The target is an alpha/beta hydrolase from Lactobacillus gasseri.

Target sequence: MKTTTIKKLPQINKVVSIAGHYNGYLGEEAGQKAKIKNKETGQPDIYSDGFKQLLPLRMHYPRQIEVLNIYGNKEDGSKSDGSVSVASAQSYKYLINGRAKSYHEVEIKGKNAQHSKLHENEEVDHLLIDLFMEIKIKNIDK

Starting antibody Fv, with heavy and light chains each numbered sequentially: VH: EVQLQQSGTVLARPGASVKMSCEASGYSFKYYSMHWVKQRPGQGLEWIGAIQPRYDDTSYIQKFKGKAKLTAVTSTTSVYMELSSLTNEDSAVYYCTLPGLKGLSYYWGQGTLVTVSA VL: EIVLTQSPVTLSVTPGDSVSLSCRASRDIDIFLHWFQQTSHESPRLLIKYATDLGSGIPSRFSGSGSGTDFTLSINSVETEDFGMYFCQQAHEEPLTFGGGTKLEIK

The predicted pose of the binder on its target:
């Protein structure tokens, strides 16, 4: 029997990741050095210990979840937000393993893309509003 | 700690249906997919499909689409597999499994023996 | 779907011998290969997860190596309780598939 008969049990359909360091951050070997080996899958070429601990998600990620993955690139040559590389954030795609209902990445660029500023970024605020209003992300999901 | 307790042996006639169960405990049942595997005597292991209980999300290998039906009941932390239109080829041991959980080994149920005889 | 080819089909050895079992995948499966042991009529037991990681409670004489398409299970100094069937499984994508198995038997 499905649990949908329980009125107080909400289903989570949307996940937003902001500056996720799935393969570590710049203080770690993989977080600093890893590159995305396969852009279609998000597979990195080096795995941090933390990333390895998340690999089971590849067999369990819920197919009903819409994912928005937001990360920063300061455009200072580091390809990072100062703490998290673009590649480390992008490796989340590999953990999803094509199972999510939809997956979209948004790279925030420039000086306002610093790690500590991403949660205050006006562009990010607009993306979150669109997600909760189910406007732009649903149109892309098709 | 993690336990997968499967239902008992089934004796069935060709053309019938059978429904077997896998009762799970020791982990967050609704968030992890339960998988099913078939093993005929003297043969290898064959993946049937999986169900993710939270969303009632199922997947099956092509051979078992329309043959097997997976359902889950969160209140009793149980997964069920129904096999329809039984033939002698369905005589096997059927396992439920939990592959690859963090901090946990792979877990296998003890198996359910299904014997189909005319 | 991904085909796993195990070799040899049968391996006859004397206790104390060291052996290697092969599993080859038809496509790149990264590190998502698991090894299982099955003795007699019991459920399979996990030996190695993610190509190299020793399962809980598994003796250190078992080890795994490889990535991509070629994987090896090694047993250093086979013991009498090690005889039985060995299966590899890919967990890279659904449908999950198993190799045909290698029978380890006493010479």
């Amino acid at each position: 029997m499905k649990t949908t008969t329980i009125k107080k049990l909400p289903q989570i359909n949307k996940v937003v990741s902001i500056a996720g360091h799935y393969n570590g951050y710049l203080g770690e070997e993989a977080g600093q050095k890893a590159k995305i080996k396969n852009k279609e899958t998000g597979q990195p070429d080096i795995y941090s210990d933390g990333f390895k601990q998340l690999l089971p998600l590849r067999m369990h990620y819920p197919r009903q979840i819409e994912v928005l993955n937001i990360y920063g690139n300061k455009e200072d040559g580091s390809k990072s937000d100062g703490s998290v590389s673009v590649a480390s954030a992008q490796s989340y795609k590999y953990l999803i393993n094509g199972r999510a209902k939809s997956y979209h990445e948004v790279e925030i660029k420039g000086k306002n893309a610093q790690h500590s500023k991403l949660h205050e970024n006006e562009e990010v605020d607009h993306l979150l509003i669109d997600l909760f209003m189910e406007i732009k992300i649903k149109n892309i999901d098709k | 700690e993690v336990q997968l307790q499967q239902s008992g042996t089934v004796l069935a006639r060709p053309g019938a249906s059978v429904k077997m169960s896998c009762e799970a405990s020791g982990y967050s049942f609704k968030y992890y997919s339960m998988h099913w595997v078939k093993q005929r005597p003297g043969q290898g292991l064959e993946w049937i499909g999986a169900i993710q209980p939270r969303y009632d999300d199922t997947s099956y290998i092509q051979k078992f689409k329309g043959k097997a039906k997976l359902t889950a009941v969160t209140s009793t932390t149980s997964v069920y597999m129904e096999l329809s239109s039984l033939t002698n080829e369905d005589s096997a041991v059927y396992y439920c499994t939990l592959p690859g959980l963090k901090g946990l080994s792979y877990y296998w149920g003890q198996g359910t023996l299904v014997t189909v005889s005319a | 779907e991904i085909v796993l080819t195990q070799s040899p089909v049968t391996l006859s050895v004397t206790p104390g011998d060291s052996v290697s079992l092969s599993c080859r995948a038809s496509r790149d499966i990264d590190i998502f290969l698991h090894w299982f042991q099955q003795t007699s009529h019991e459920s399979p037991r996990l030996l190695i997860k993610y190509a190299t990681d020793l399962g809980s409670g598994i003796p250190s004489r078992f080890s795994g190596s490889g990535s991509g398409t070629d994987f090896t299970l090694s047993i250093n100094s086979v013991e009498t309780e090690d005889f039985g069937m060995y299966f590899c499984q890919q967990a890279h994508e659904e449908p999950l598939t198993f190799g045909g198995g290698t029978k380890l038997e006493i010479k």

All structures and binding effects here come from computation rather than measurement.

## Design 1: heavy Y32F, light D30L

With heavy Y32F and light D30L, is binding tightened or loosened?

Prediction: Loosened, by the look of it. In the starting design, heavy Y32 in CDR-H1 rests against target H60, and light D30 in CDR-L1 hydrogen-bonds to target Q43, Y47 and Y94. Leucine's side chain cannot make those bonds, but the variant has no reliable pose and neither change is isolated. The starting design remains the incumbent.

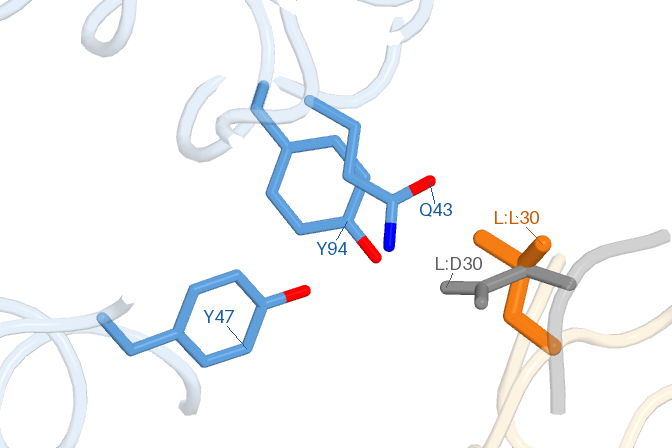
Light D30L beside target Q43, Y47 and Y94, with the old side chain gray, the new one orange and target residues blue. These views use one predicted model apiece and draw its polar contacts as dashes; the text goes by what most predictions agree on, which may be fewer bonds.

## Design 2: light H92Y

How does light H92Y alter the interaction with the target?

Prediction: The interaction is enhanced. This CDR-L3 position keeps its backbone hydrogen bonds to target R58 and N97, and tyrosine adds packing against target R58 and Y94. The larger ring probably reaches surface that histidine leaves uncovered. This design becomes the incumbent.

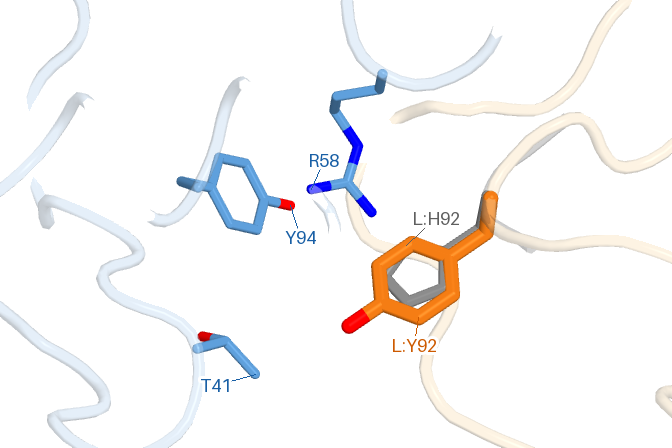
Light H92Y with target T41, R58 and Y94.

## Design 3: light L96K

Would light L96K make the binder better?

Prediction: Probably not; it looks far worse. Light L96 in CDR-L3 lies against target M59, and with lysine no dependable complex emerges. Burying a charge beside a nonpolar methionine is a likely cause.

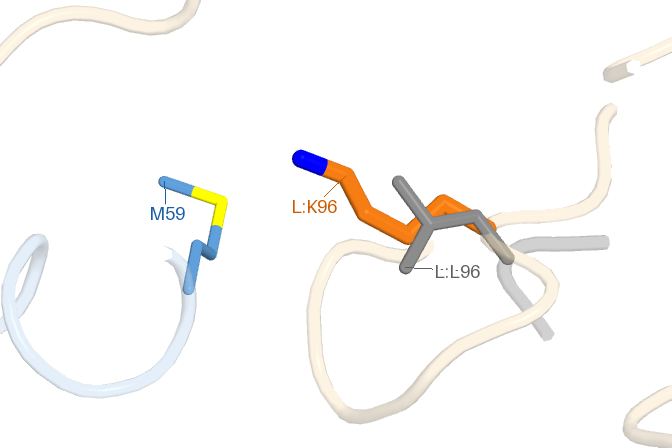
Light L96K next to target M59.

## Design 4: heavy Y55N

Is the heavy Y55N variant a stronger binder?

Prediction: No, it is expected to bind about as well. In CDR-H2, tyrosine touches target Q11, P62 and Q64 and hydrogen-bonds to the backbone of target I12. Asparagine touches and hydrogen-bonds to target Q64 alone, while heavy Q52 gains a bond to the backbone of target H60. Gains may offset losses, and the change is not kept.

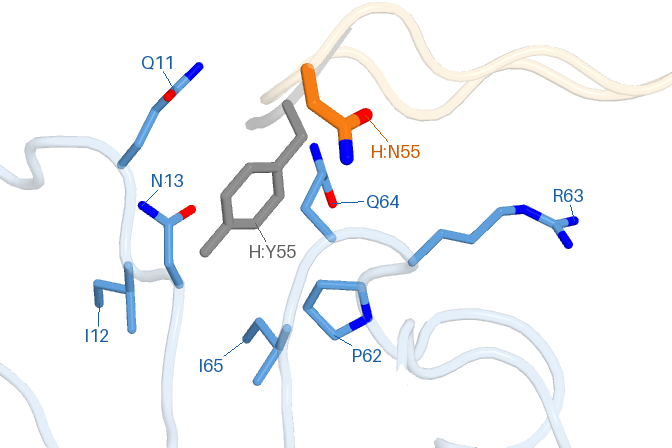
Heavy Y55N among target Q11, I12, P62 and Q64.

## Design 5: heavy D57Y

If heavy D57Y were the only difference from the incumbent, would binding remain the same?

Prediction: No, it would be expected to decrease. Heavy D57 in CDR-H2 forms a salt bridge with target R63. Tyrosine still touches that arginine and hydrogen-bonds to it, but a neutral partner seems a poor substitute for a charged one. Heavy Y55 also loses its bond to the backbone of target I12.

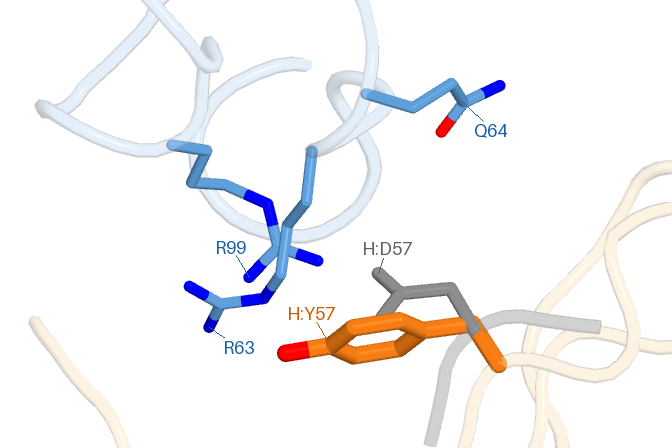
Heavy D57Y with target R63, Q64 and R99.

## Design 6: heavy Y32L

Does heavy Y32L tighten or loosen binding?

Prediction: Seemingly neither. Leucine preserves tyrosine's contact with target H60 and also reaches target I135. Heavy K30 and R54 now meet target L9, and heavy R54 bonds to the backbone of target P10. These additions bring no clear benefit, so the incumbent stays, though the aromatic ring appears dispensable.

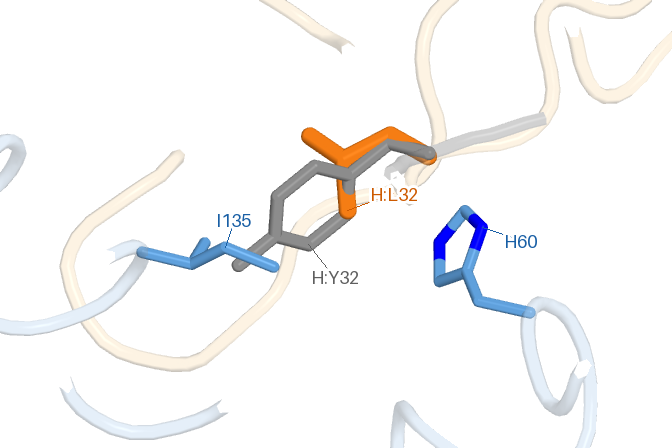
Heavy Y32L with target H60 and I135, the old binder laid onto the new pose.

## Design 7: light D30T

What does light D30T do to the interaction?

Prediction: The interaction is greatly diminished, and the variant cannot be placed with confidence. Threonine is polar, but it lacks aspartate's charge and reach, so it probably cannot sustain the hydrogen bonds to target Q43, Y47 and Y94.

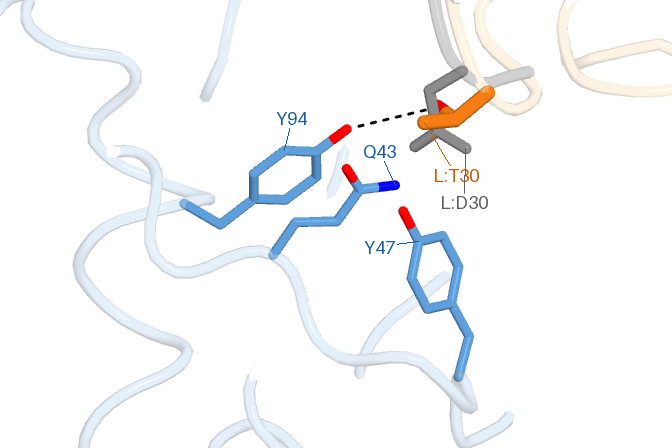
Light D30T beside target Q43, Y47 and Y94.

## Design 8: heavy R54I

Would heavy R54I improve the binder?

Prediction: Probably, yes. This CDR-H2 arginine only grazes target Q11 and I12, and isoleucine merely brushes target Q11, so direct contacts do not explain the gain. Nearby, heavy Q52 acquires a hydrogen bond to the backbone of target H60, which may reflect a better-seated loop. The change joins light H92Y in the incumbent.

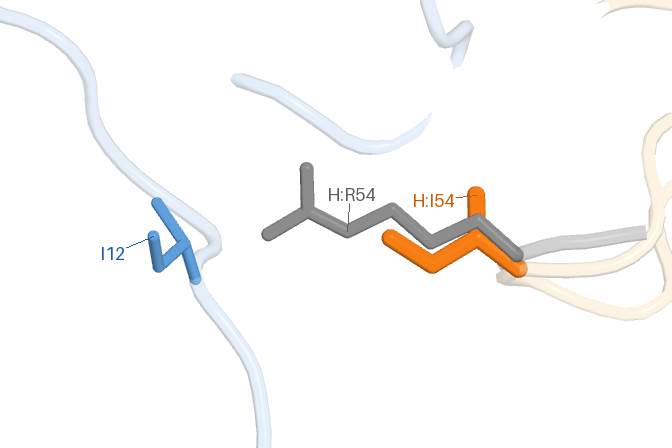
Heavy R54I near target I12.

## Design 9: heavy S28N

Does the heavy S28N variant bind more strongly?

Prediction: No, its modelled binding is about the same. This CDR-H1 serine has no consistent contact with the target, whereas asparagine touches target E134. That apparently peripheral contact adds little, and the change is left behind.

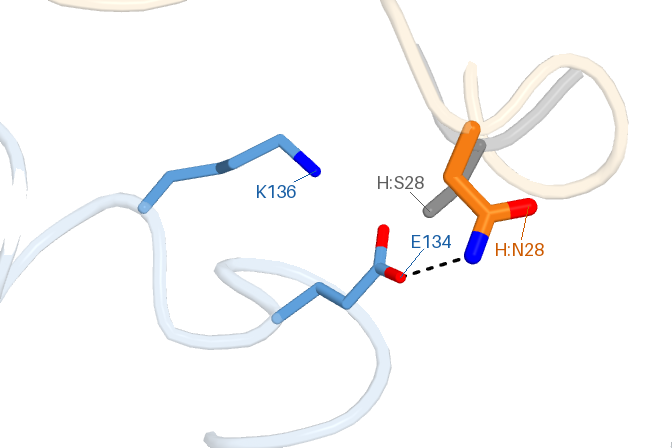
Heavy S28N with target E134 and K136, the old binder laid onto the new pose.

## Design 10: light Y92L

If light Y92L were the only change to the incumbent, would binding hold steady?

Prediction: No, computed binding decreases. Leucine keeps the backbone hydrogen bond to target R58 but loses the one to target N97, along with tyrosine's packing against target R58 and Y94. Light D30 also loses its bond to target Y94. A new salt bridge between light D53 and target K52 does not appear to compensate, which suggests the ring helps organize this patch.

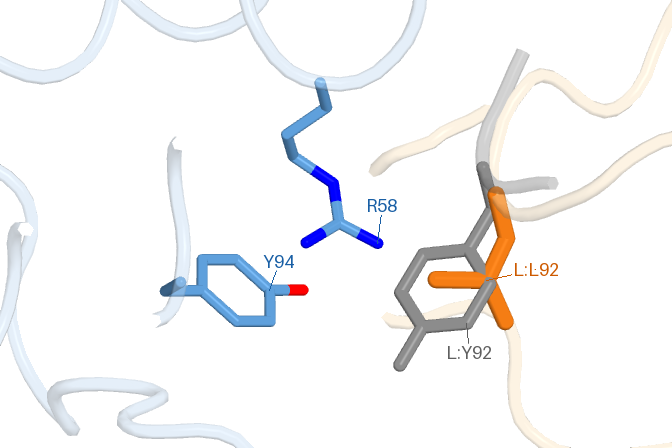
Light Y92L with target R58 and Y94, the old binder laid onto the new pose.

## Design 11: heavy Y55R, light F32Y

With heavy Y55R and light F32Y, is binding tightened or loosened?

Prediction: Much loosened, by the look of it. In the incumbent, heavy Y55 contacts target Q11, I12, P62 and Q64, while light F32 in CDR-L1 nestles against target L55, R58 and Y94. No trustworthy pose shows what replaces these contacts. Either the new charge or the added hydroxyl could be poorly accommodated, and their effects cannot be separated.

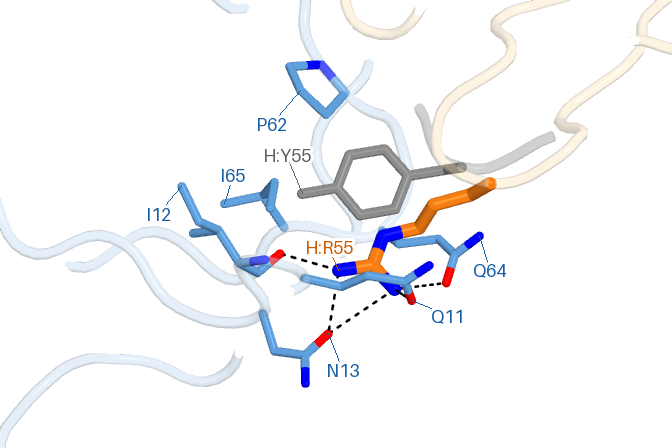
Heavy Y55R among target Q11, I12, P62 and Q64.

## Design 12: heavy S33W, light L96Y

How do heavy S33W and light L96Y together alter the interaction?

Prediction: The interaction is enhanced. In CDR-H1, tryptophan keeps serine's backbone hydrogen bond to target H60, adds a bond to that residue's backbone, and lies against target H60 and R63. Light Y96 retains leucine's contact with target M59 and hydrogen-bonds to target R99.

Elsewhere, the backbone of heavy T58 bonds to target R63 and heavy P99 meets target M59, although light E94 loses its salt bridge to target R63. Both rings plausibly fill space while supplying polar partners, but neither can be credited alone. Both enter the incumbent.

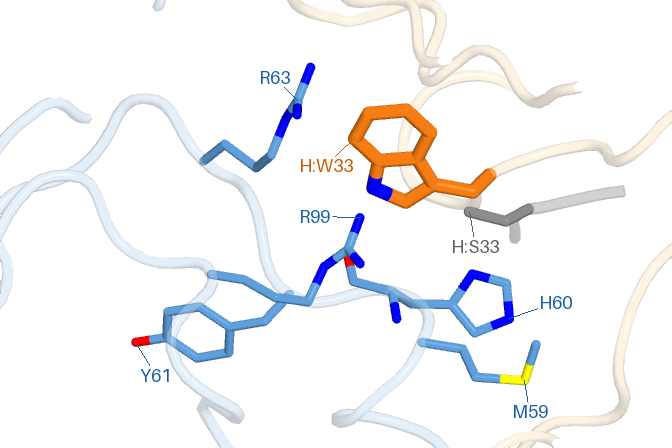
Heavy S33W with target M59, H60, Y61, R63 and R99.

## Design 13: light D30M

Would light D30M make the binder better?

Prediction: Probably not; it looks far worse, and no convincing bound arrangement is found. Methionine has ample length but no carboxylate to accept hydrogen bonds from target Q43, Y47 and Y94. As with threonine, the result points to a need for aspartate's particular chemistry.

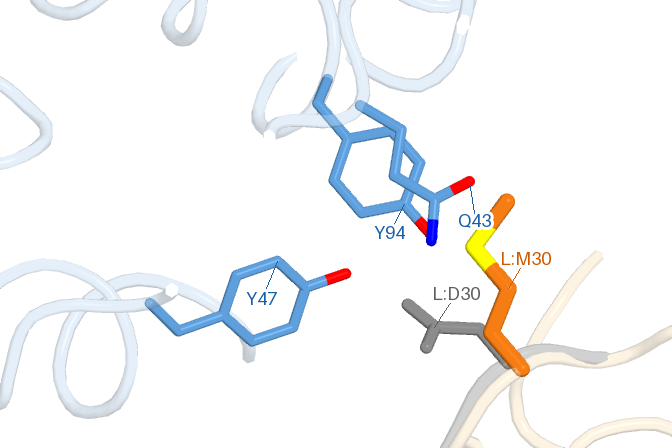
Light D30M with target Q43, Y47 and Y94, the variant laid onto the earlier design's pose.

## Design 14: heavy Y55F

Is the heavy Y55F variant a stronger binder?

Prediction: No, it is predicted to bind about as well. Removing the hydroxyl ends the bond to the backbone of target I12, while the ring stays against target P62 and Q64 and picks up target Q11. As heavy Y55N also suggests, that bond seems optional. The incumbent keeps tyrosine.

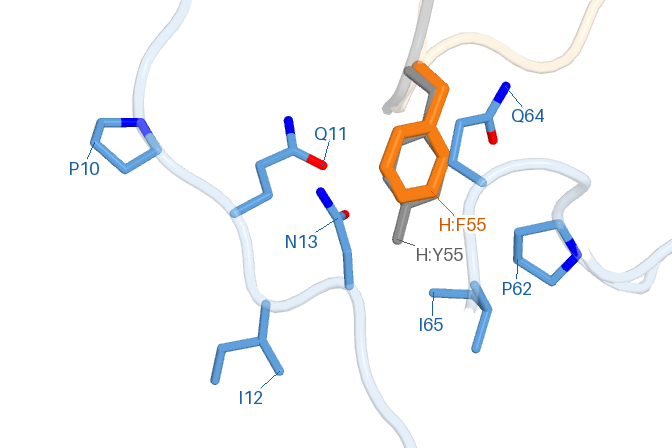
Heavy Y55F among target Q11, I12, P62 and Q64.

## Design 15: heavy D57M

If heavy D57M were the only difference from the incumbent, would binding remain the same?

Prediction: No, modelled binding falls sharply. Methionine touches target R63 but gives up aspartate's salt bridge to it and hydrogen bond to target Q64. The backbone bonds from heavy T58 to target R63 and from light Y92 to target R58 disappear, as does heavy Q52's contact with target P62. Light E94 regains its bridge to target R63 and heavy K30 meets target L9, but these apparently cannot replace a well-placed negative charge.

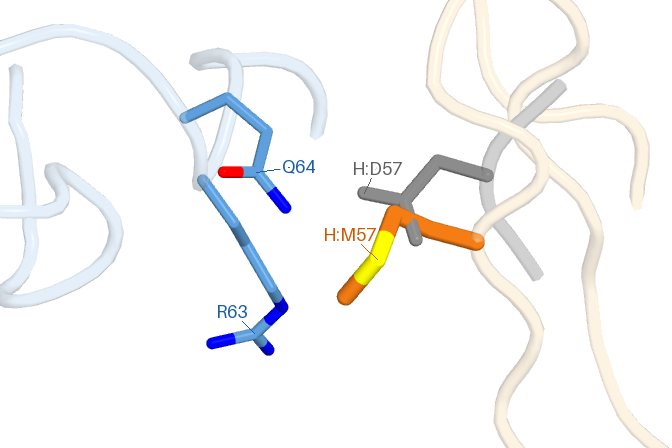
Heavy D57M beside target R63 and Q64.

## Design 16: heavy Y32F

With heavy Y32F alone, is binding tightened or loosened?

Prediction: Seemingly neither. Phenylalanine rests against target H60 just as tyrosine does, and the incumbent is unchanged. Although the background now differs, this suggests that light D30L is the damaging change in design 1.

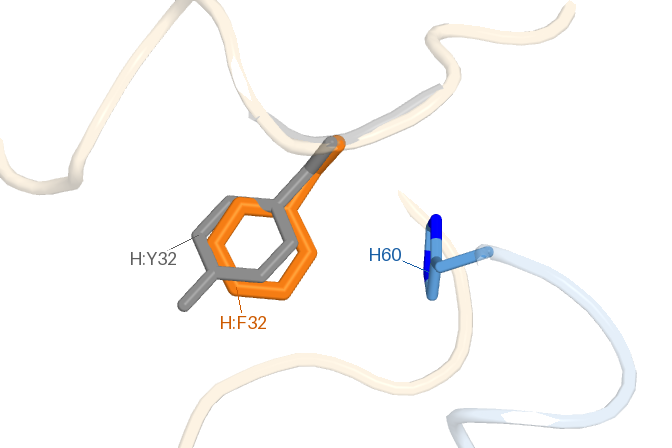
Heavy Y32F next to target H60.

## Design 17: light A91T

How does light A91T affect the interaction?

Prediction: The interaction is enhanced. This CDR-L3 alanine scarcely reaches target M59, whereas the larger threonine sits against it, probably filling a small gap. Heavy L104 also gains contact with target Q53, while light Y92 loses its backbone bond to target N97. The change is kept.

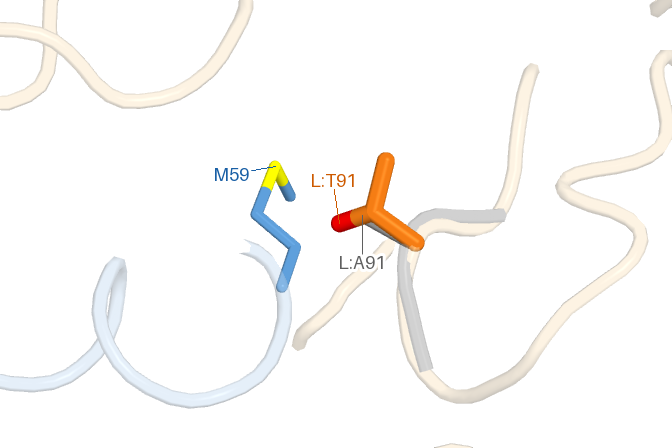
Light A91T next to target M59.

## Which design is best overall?

Design 17 carries heavy S33W and R54I with light A91T, H92Y and L96Y. It is predicted to bind far better than the starting design, and its interface is modelled with confidence.

Final sequence: VH: EVQLQQSGTVLARPGASVKMSCEASGYSFKYYWMHWVKQRPGQGLEWIGAIQPIYDDTSYIQKFKGKAKLTAVTSTTSVYMELSSLTNEDSAVYYCTLPGLKGLSYYWGQGTLVTVSA VL: EIVLTQSPVTLSVTPGDSVSLSCRASRDIDIFLHWFQQTSHESPRLLIKYATDLGSGIPSRFSGSGSGTDFTLSINSVETEDFGMYFCQQTYEEPYTFGGGTKLEIK

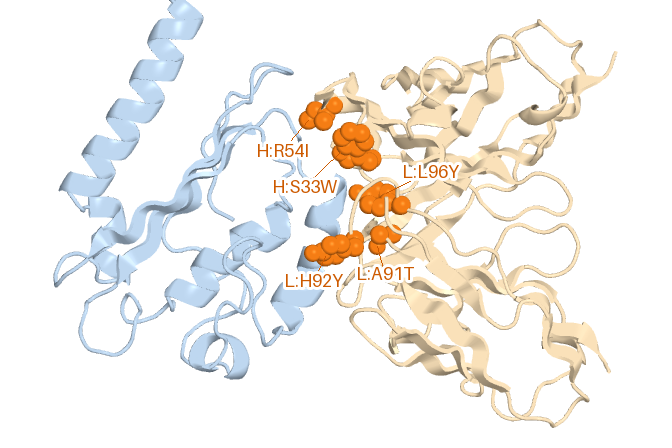
The whole final complex, with the target pale blue, the binder pale orange and side chains that differ from the start as orange spheres.

## What does this target want from a binder?

The predictions favor two aspartate anchors: light D30 for hydrogen bonds to target Q43, Y47 and Y94, and heavy D57 for a salt bridge to target R63.

They also favor close, uncharged packing around target R58, M59 and H60. Tyrosine suits light position 92 better than histidine or leucine, threonine improves on alanine at light 91, and heavy W33 and light Y96 help as a pair. At the margin, isoleucine is preferred to arginine at heavy 54, perhaps indirectly.

There is room for variation at heavy 28 (asparagine), heavy 32 (leucine or phenylalanine) and heavy 55 (asparagine or phenylalanine). The predictions argue against replacing either aspartate with a neutral side chain, placing lysine at light 96 beside target M59, or combining heavy Y55R with light F32Y.